The target is a bacterial polyketide cyclase.

Target sequence: MHRPHSRGAVLAYEHTIAETAERLFEACETGKGWAGCRQYCHPDATFTAQTDALADVTTREAYTEWMLGLMKILPDGEAEVRSFAVDEMHHNLAVFEIFRGTHTGDGGPVPPTGRSAEADYVYVMDFDGDKIRHMTKIWNDVATMRQIGWA

Starting minibinder sequence: GVPRRPGESDKERRQRLQKLPLLRWLASAVGDRLDEAIASGAPEQEVQDTYDLHMYHLNRIVELEA

Backbone model:
Amino acid sequence: MHRPHSRGAVLAYEHTIAETAERLFEACETGKGWAGCRQYCHPDATFTAQTDALADVTTREAYTEWMLGLMKILPDGEAEVRSFAVDEMHHNLAVFEIFRGTHTGDGGPVPPTGRSAEADYVYVMDFDGDKIRHMTKIWNDVATMRQIGWA
Amino acid sequence: GVPRRPGESDKERRQRLQKLPLLRWLASAVGDRLDEAIASGAPEQEVQDTYDLHMYHLNRIVELEA
């Protein structure tokens, strides 16, 4: 017994916000900054993380610029998507990623350490329509800072 | 607050001062790690390495605030 109409609407919805998230990650990975990312976000989109490293970062734009700075310090940095989950009831999605990079660039809190990070984190992206309204990052900043020799 | 350096533009001053929150956080985190290492009797080299990193962050903060 088929239920084609409700199934089709659900799949189209999931692809839309999943596609937005993938395009946002590609823009961040290639160093395009906010100019490359803003089309996927509401202009006043917000950001939070309960970490001291990001305590002053409160907008999606500021987080994009923070990541651009990090990518200059760790220029080989890459993110691997390990899990991707759409929550239709809350109109959001969660992405579990592993960031890997080595501190070889300038501009960090210490001279290049040559040490590598393997940092787990989760983004939860809340949508309003097909654009990000808010992003939460869940990340153990102390663990990452210790891996790369900053803490 | 923090004095402007001779010839420093507003943008250059902002870029210099925006480094301070991370450095202060790192100095605090390494300081806590140093206290714990001393209290637990950690190996001498670990205590020395942690002390050196702590002092590096503190000296960097002093330099940026000068």
């Amino acid at each position: 017994m088929h239920r084609p109409h409700s199934r089709g609407a659900v799949l189209a919805y999931e692809h839309t916000i999943a596609e937005t998230a993938e395009r946002l990650f590609e823009a961040c990975e290639t160093g395009k900054g906010w100019a490359g990312c803003r089309q996927y976000c509401h202009p006043d989109a917000t950001f939070t993380a309960q970490t001291d490293a990001l305590a002053d970062v409160t907008t999606r734009e500021a987080y994009t610029e923070w990541m651009l700075g990090l990518m200059k310090i760790l220029p080989d940095g890459e993110a691997e998507v390990r899990s991707f989950a759409v929550d239709e009831m809350h109109h959001n999605l969660a992405v579990f990623e592993i960031f890997r990079g080595t501190h070889t660039g300038d501009g960090g809190p210490v001279p290049p350490t040559g040490r590598s990070a393997e940092a787990d984190y989760v983004y939860v992206m809340d949508f309003d329509g097909d654009k990000i309204r808010h992003m939460t990052k869940i990340w153990n900043d102390v663990a990452t800072m210790r891996q790369i020799g900053w803490a | 607050g923090v004095p402007r350096r001779p010839g420093e533009s507003d943008k250059e001053r902002r870029q210099r001062l925006q480094k301070l929150p991370l450095l202060r956080w790192l100095a605090s985190a390494v300081g806590d790690r140093l206290d714990e290492a001393i209290a637990s009797g950690a190996p001498e080299q670990e205590v020395q390495d942690t002390y050196d990193l702590h002092m590096y962050h503190l000296n960097r903060i002093v330099e940026l605030e000068a």

All structures and outcomes here are computed predictions, with no experimental measurement behind them.

## Variant 1: L53Q

L53, on the binder's second helix, rests against target A151, and L53Q makes it polar. The edit is predicted to be deleterious, so the starting design remains the baseline. No reliable bound pose emerges, possibly because an amide is a poor partner for alanine's methyl group.

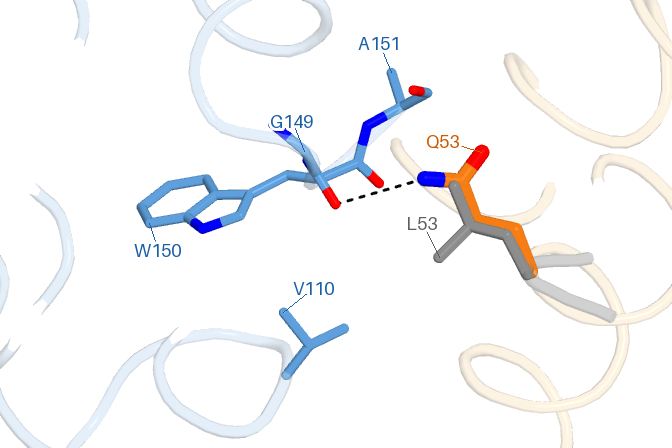
L53Q, with the old side chain in gray, the new one in orange, and target V110, G149, W150 and A151 in blue. Dashes in these pictures mark polar contacts in a single prediction; only those that persist from model to model count as bonds in the text.

## Variant 2: L53V

L53V keeps the binder residue facing target A151 hydrophobic but shortens it. The modelled interface deteriorates, and the binder's placement is uncertain. Hydrophobicity alone seems insufficient: leucine's reach, or its greater preference for helices, may also matter.

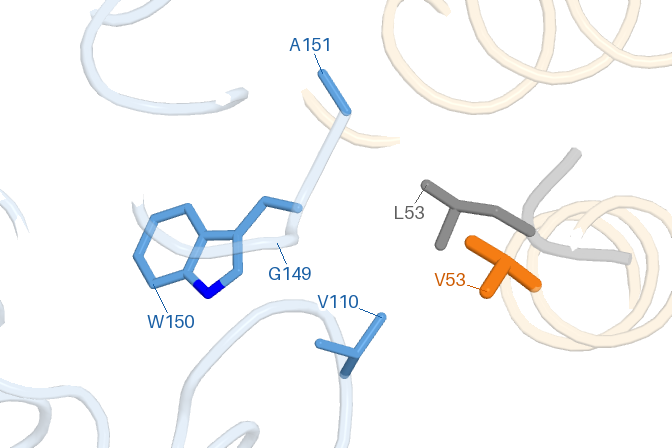
L53V beside target V110, G149, W150 and A151.

## Variant 3: P21R

P21R replaces a proline in the binder's first helix that only grazes target D56. Predicted affinity increases greatly, and this variant becomes the baseline. R21 lies against target D56, forms a salt bridge with it and hydrogen-bonds to the backbone of target D52. Binder Q18 now meets D56 too. A long, positive side chain probably suits this acidic loop.

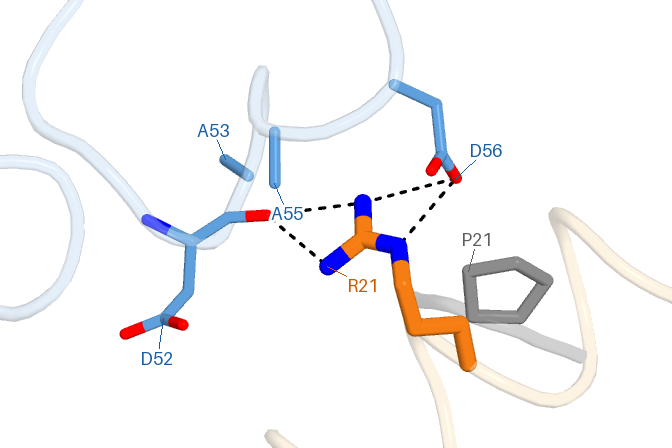
P21R with target D52, A53, A55 and D56.

## Variant 4: H57M

Binder H57, on the second helix, hydrogen-bonds to the backbone of target W150. With H57M, predicted affinity decreases. Methionine touches target V110 and W150, but the hydrogen bond disappears, as do the contacts of binder Q18 with target D56 and binder L53 with target A151. The added nonpolar contact apparently cannot repay these losses.

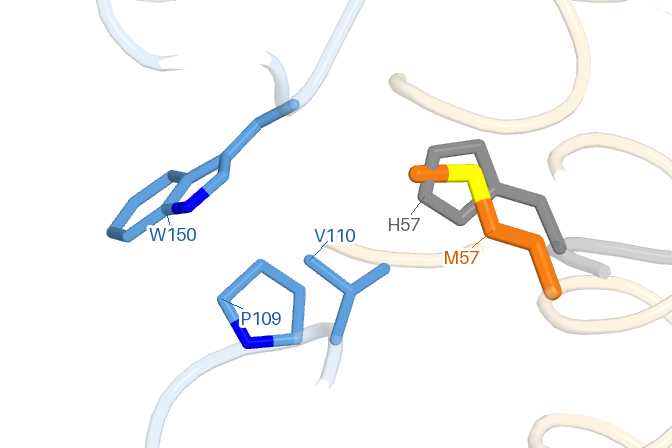
H57M near target P109, V110 and W150.

## Variant 5: R21F

R21F puts an aromatic ring in place of the arginine that engages target D52 and D56. The modelled interface deteriorates sharply. F21 lies against target A55 and D56 without the salt bridge or hydrogen bond, and binder Q18 loses its contact. This suggests that arginine contributes more than bulk.

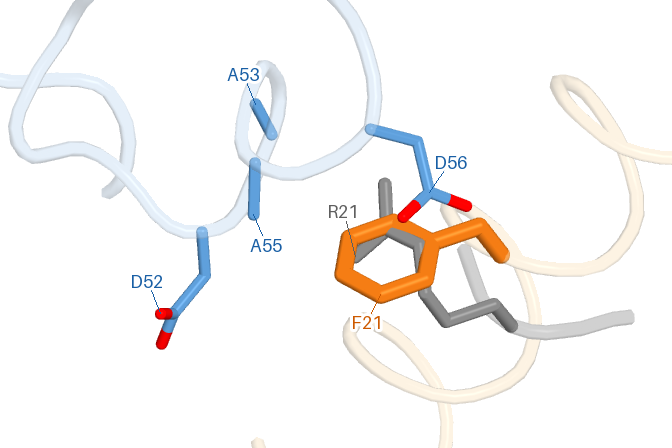
R21F alongside target D52, A53, A55 and D56.

## Variant 6: Q18M

Q18, in the binder's first helix, leans on target D56, and Q18M substitutes a nonpolar side chain of similar size. The edit is predicted to be deleterious. M18 finds no lasting contact with the target, perhaps because a carboxylate is better matched by glutamine's polar amide.

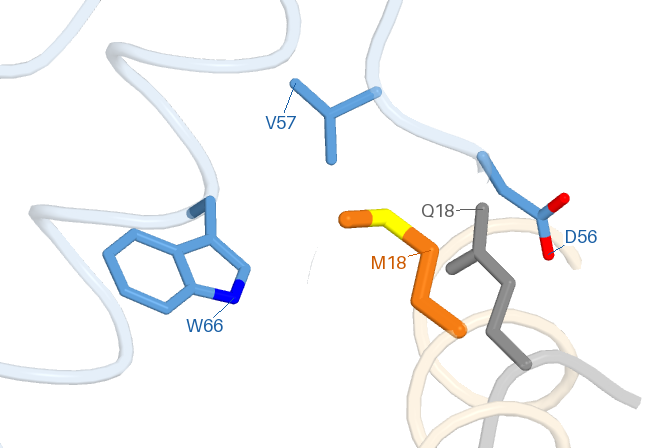
Q18M with target D56, V57 and W66.

## Variant 7: R33Y

R33Y changes a residue in the binder's first helix that touches target R146 and hydrogen-bonds to the backbone of target A151. It is predicted to be neutral, and the baseline keeps R33. Tyrosine contacts both target residues but lacks the hydrogen bond. Removing a positive charge beside R146 may offset that loss.

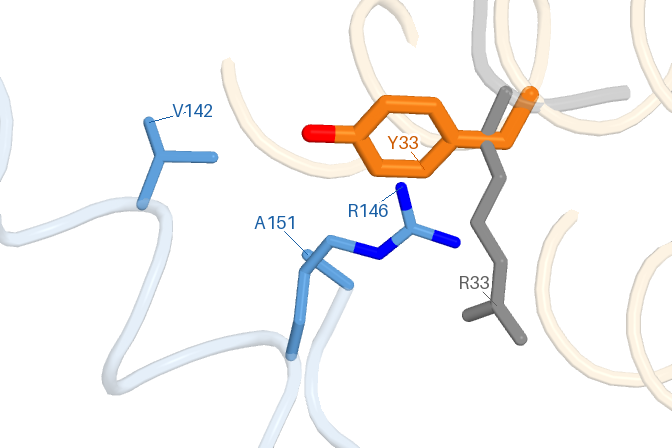
R33Y near target V142, R146 and A151.

## Variant 8: V30W

Binder V30 meets target A151 from the first helix, and V30W makes it much larger. Predicted affinity decreases steeply. The variant cannot be placed on the target with confidence, plausibly because the indole ring needs more room than this spot offers.

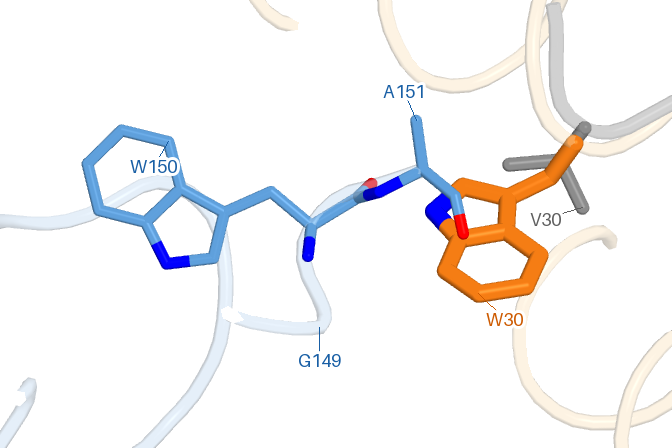
V30W laid onto the baseline's pose, with target G149, W150 and A151.

## Variant 9: L53Q

L53Q is now made in the baseline carrying P21R, where the leucine still touches target A151. The edit is predicted to be strongly deleterious. Again there is no dependable pose, which suggests that arginine at binder position 21 cannot compensate for a polar residue here.

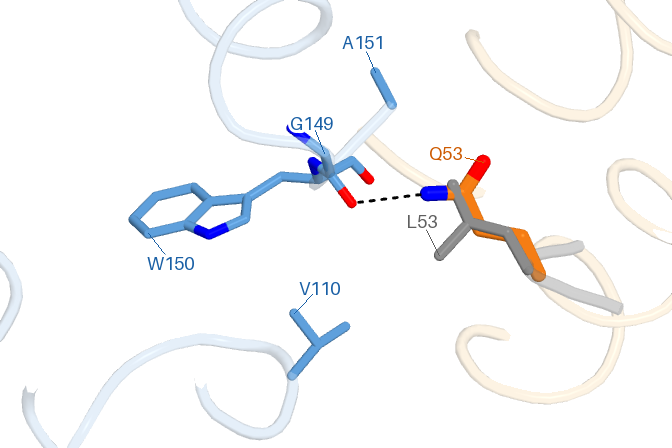
L53Q shown with target V110, G149, W150 and A151.

## Variant 10: W25K

W25, on the binder's first helix, hydrogen-bonds to target D52 and spreads across target D52, A53, D141, V142 and M145. With W25K, the modelled interface deteriorates. Lysine forms a salt bridge with D52 but touches none of the others, and binder R21 loses its backbone hydrogen bond. A charge pair seems a poor exchange for the ring's broad coverage.

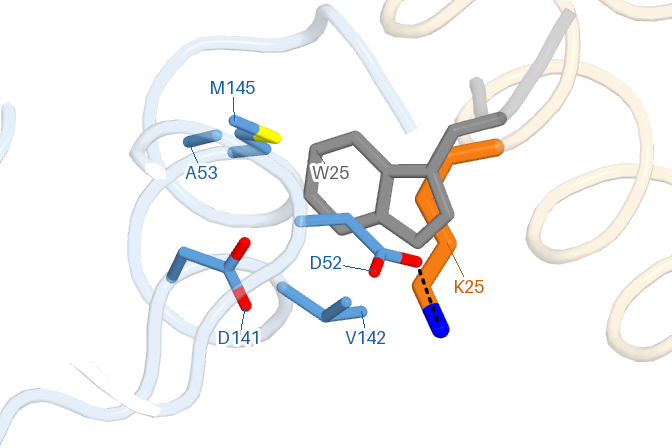
W25K among target D52, A53, D141, V142 and M145.

## Variant 11: L26V

L26V shortens a leucine in the binder's first helix that nestles against target P109, M145 and W150. A large decrease in predicted affinity follows, and the bound arrangement becomes uncertain. Valine may be too short to span these nonpolar side chains.

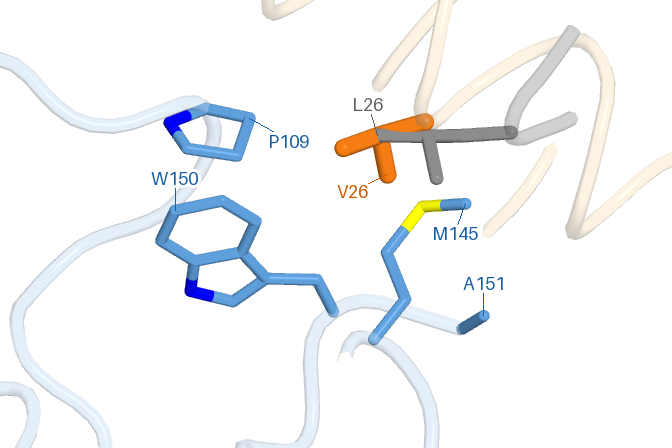
L26V with target P109, M145, W150 and A151.

## Variant 12: V30L

V30L adds a single carbon to the binder side chain resting on target A151. The modelled interface deteriorates severely. Leucine still touches A151, so the contacts do not explain the result. Taken with V30W, it hints at little tolerance for anything larger than valine.

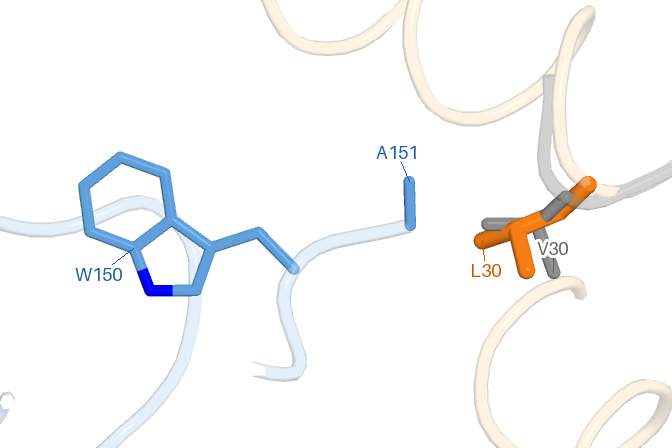
V30L next to target W150 and A151.

## Variant 13: R21Y

R21Y exchanges the arginine bonded to target D52 and D56 for a ring bearing a hydroxyl. The edit is predicted to be highly deleterious. Y21 touches only target A55, and binder Q18 parts from target D56. Both aromatic replacements forfeit arginine's salt bridge and hydrogen bond, the likely shared cause.

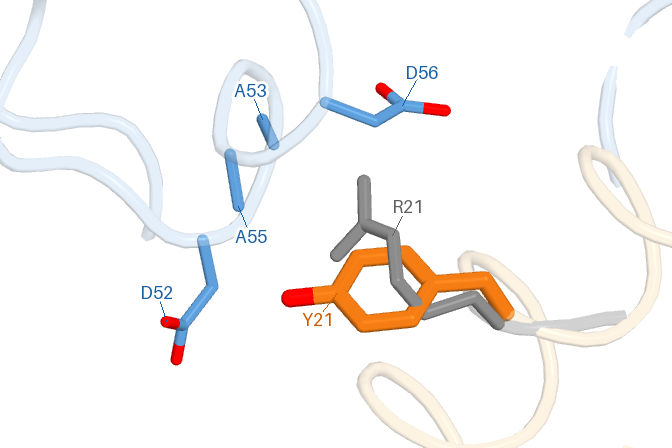
R21Y beside target D52, A53, A55 and D56.

## Variant 14: W25N

W25N puts a small amide where the binder's tryptophan bridges the target's D52 loop and M145 helix. Predicted affinity decreases. N25 contacts only D52, hydrogen-bonding to its backbone. Binder L22 gains contact with target P109, but binder Q18 loses its contact and binder R21 its backbone hydrogen bond. As with lysine, giving up the target helix is probably costly.

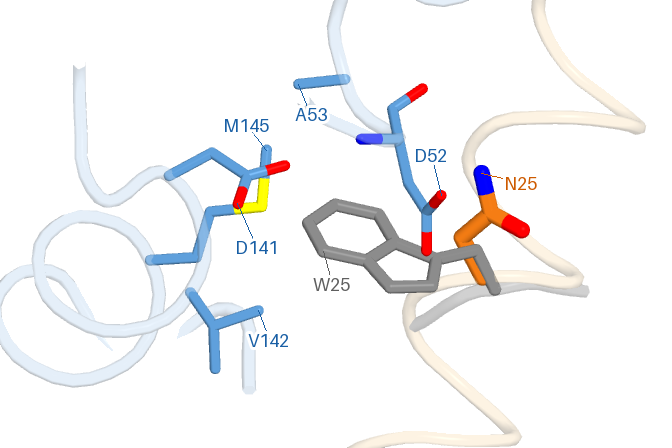
W25N with target D52, A53, D141, V142 and M145.

## Variant 15: Y56A

Binder Y56, on the second helix, covers target V110 and P111, and Y56A removes its ring. The modelled interface deteriorates. Alanine merely brushes V110, and binder Q18 leaves target D56. Binder K19 gains a hydrogen bond to the backbone of target G107, apparently too little to replace the ring's packing.

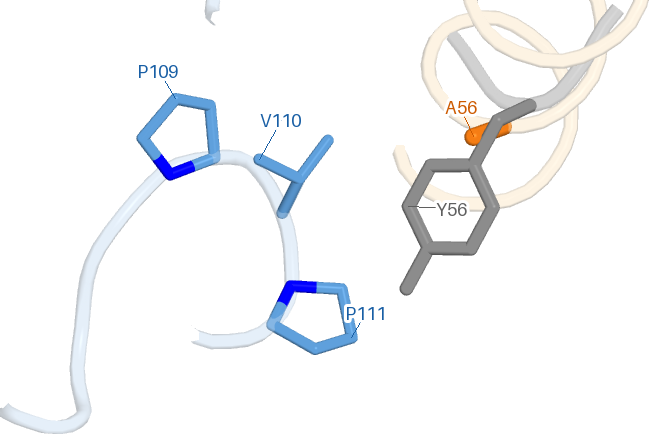
Y56A near target P109, V110 and P111.

## Variant 16: L53K

L53K brings a positive charge to the binder position that abuts target A151. Predicted affinity decreases sharply, and no trustworthy pose results. Since glutamine and valine also unsettle the model, this site probably needs both leucine's shape and its nonpolar character.

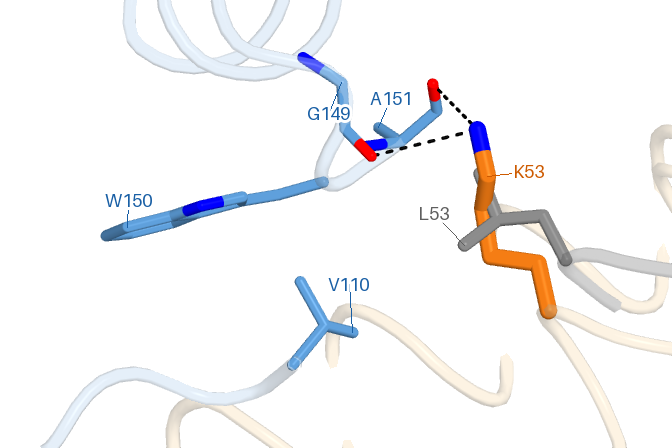
L53K alongside target V110, G149, W150 and A151.

## Variant 17: A29I

A29, in the binder's first helix, scarcely reaches target R146 and A151, and A29I enlarges it. The edit is predicted to be beneficial and joins the baseline. I29 fits against target V142 and A151, while binder W25 gives up its contact with V142. Isoleucine likely fills nonpolar space that alanine leaves empty.

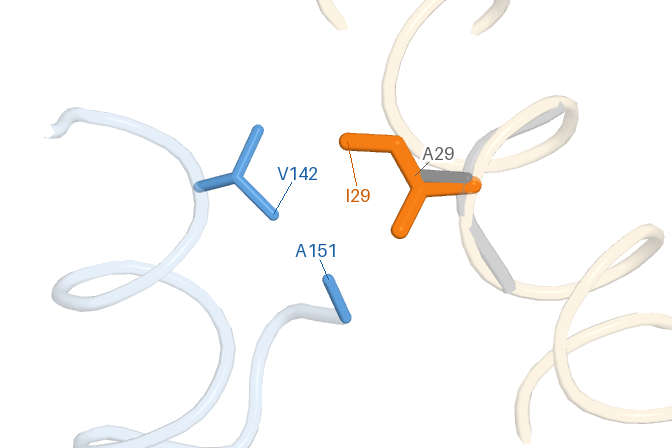
A29I with target V142 and A151.

## What the predictions favor

The best design overall carries P21R and A29I. Its interface is modelled with confidence, and its predicted affinity is far above that of the starting design.

Final sequence: GVPRRPGESDKERRQRLQKLRLLRWLASIVGDRLDEAIASGAPEQEVQDTYDLHMYHLNRIVELEA

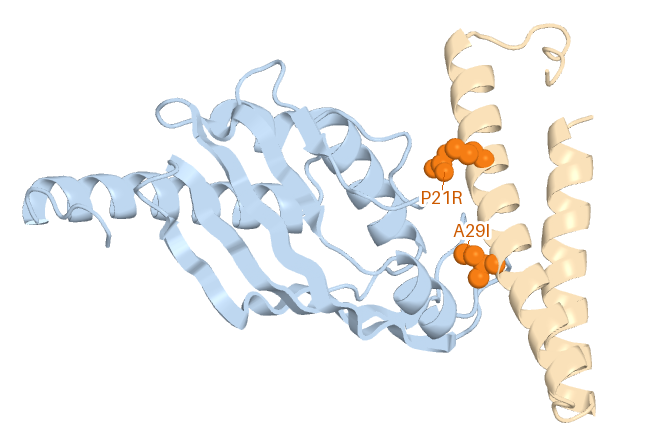
The final complex, with the target in pale blue, the binder in pale orange and the side chains changed by P21R and A29I as orange spheres.

Opposite the target's acidic loop at D52 and D56, the predictions favor polar partners: arginine at binder position 21, supported by glutamine at 18. Position 25 does best with a broad tryptophan linking that loop to the target helix around M145.

Across the target's nonpolar surface, they favor hydrophobic side chains of well-matched size. These are binder L26 against target P109, M145 and W150, binder I29, V30 and L53 around target A151, and binder Y56 over target V110 and P111. Binder H57, with its backbone hydrogen bond, is preferred to methionine, whereas position 33 accepts arginine or tyrosine.

In the binder, the predictions argue against aromatic rings at 21, extra bulk at 30, smaller side chains at 25, 26, 53 or 56, and polar or charged residues at 53.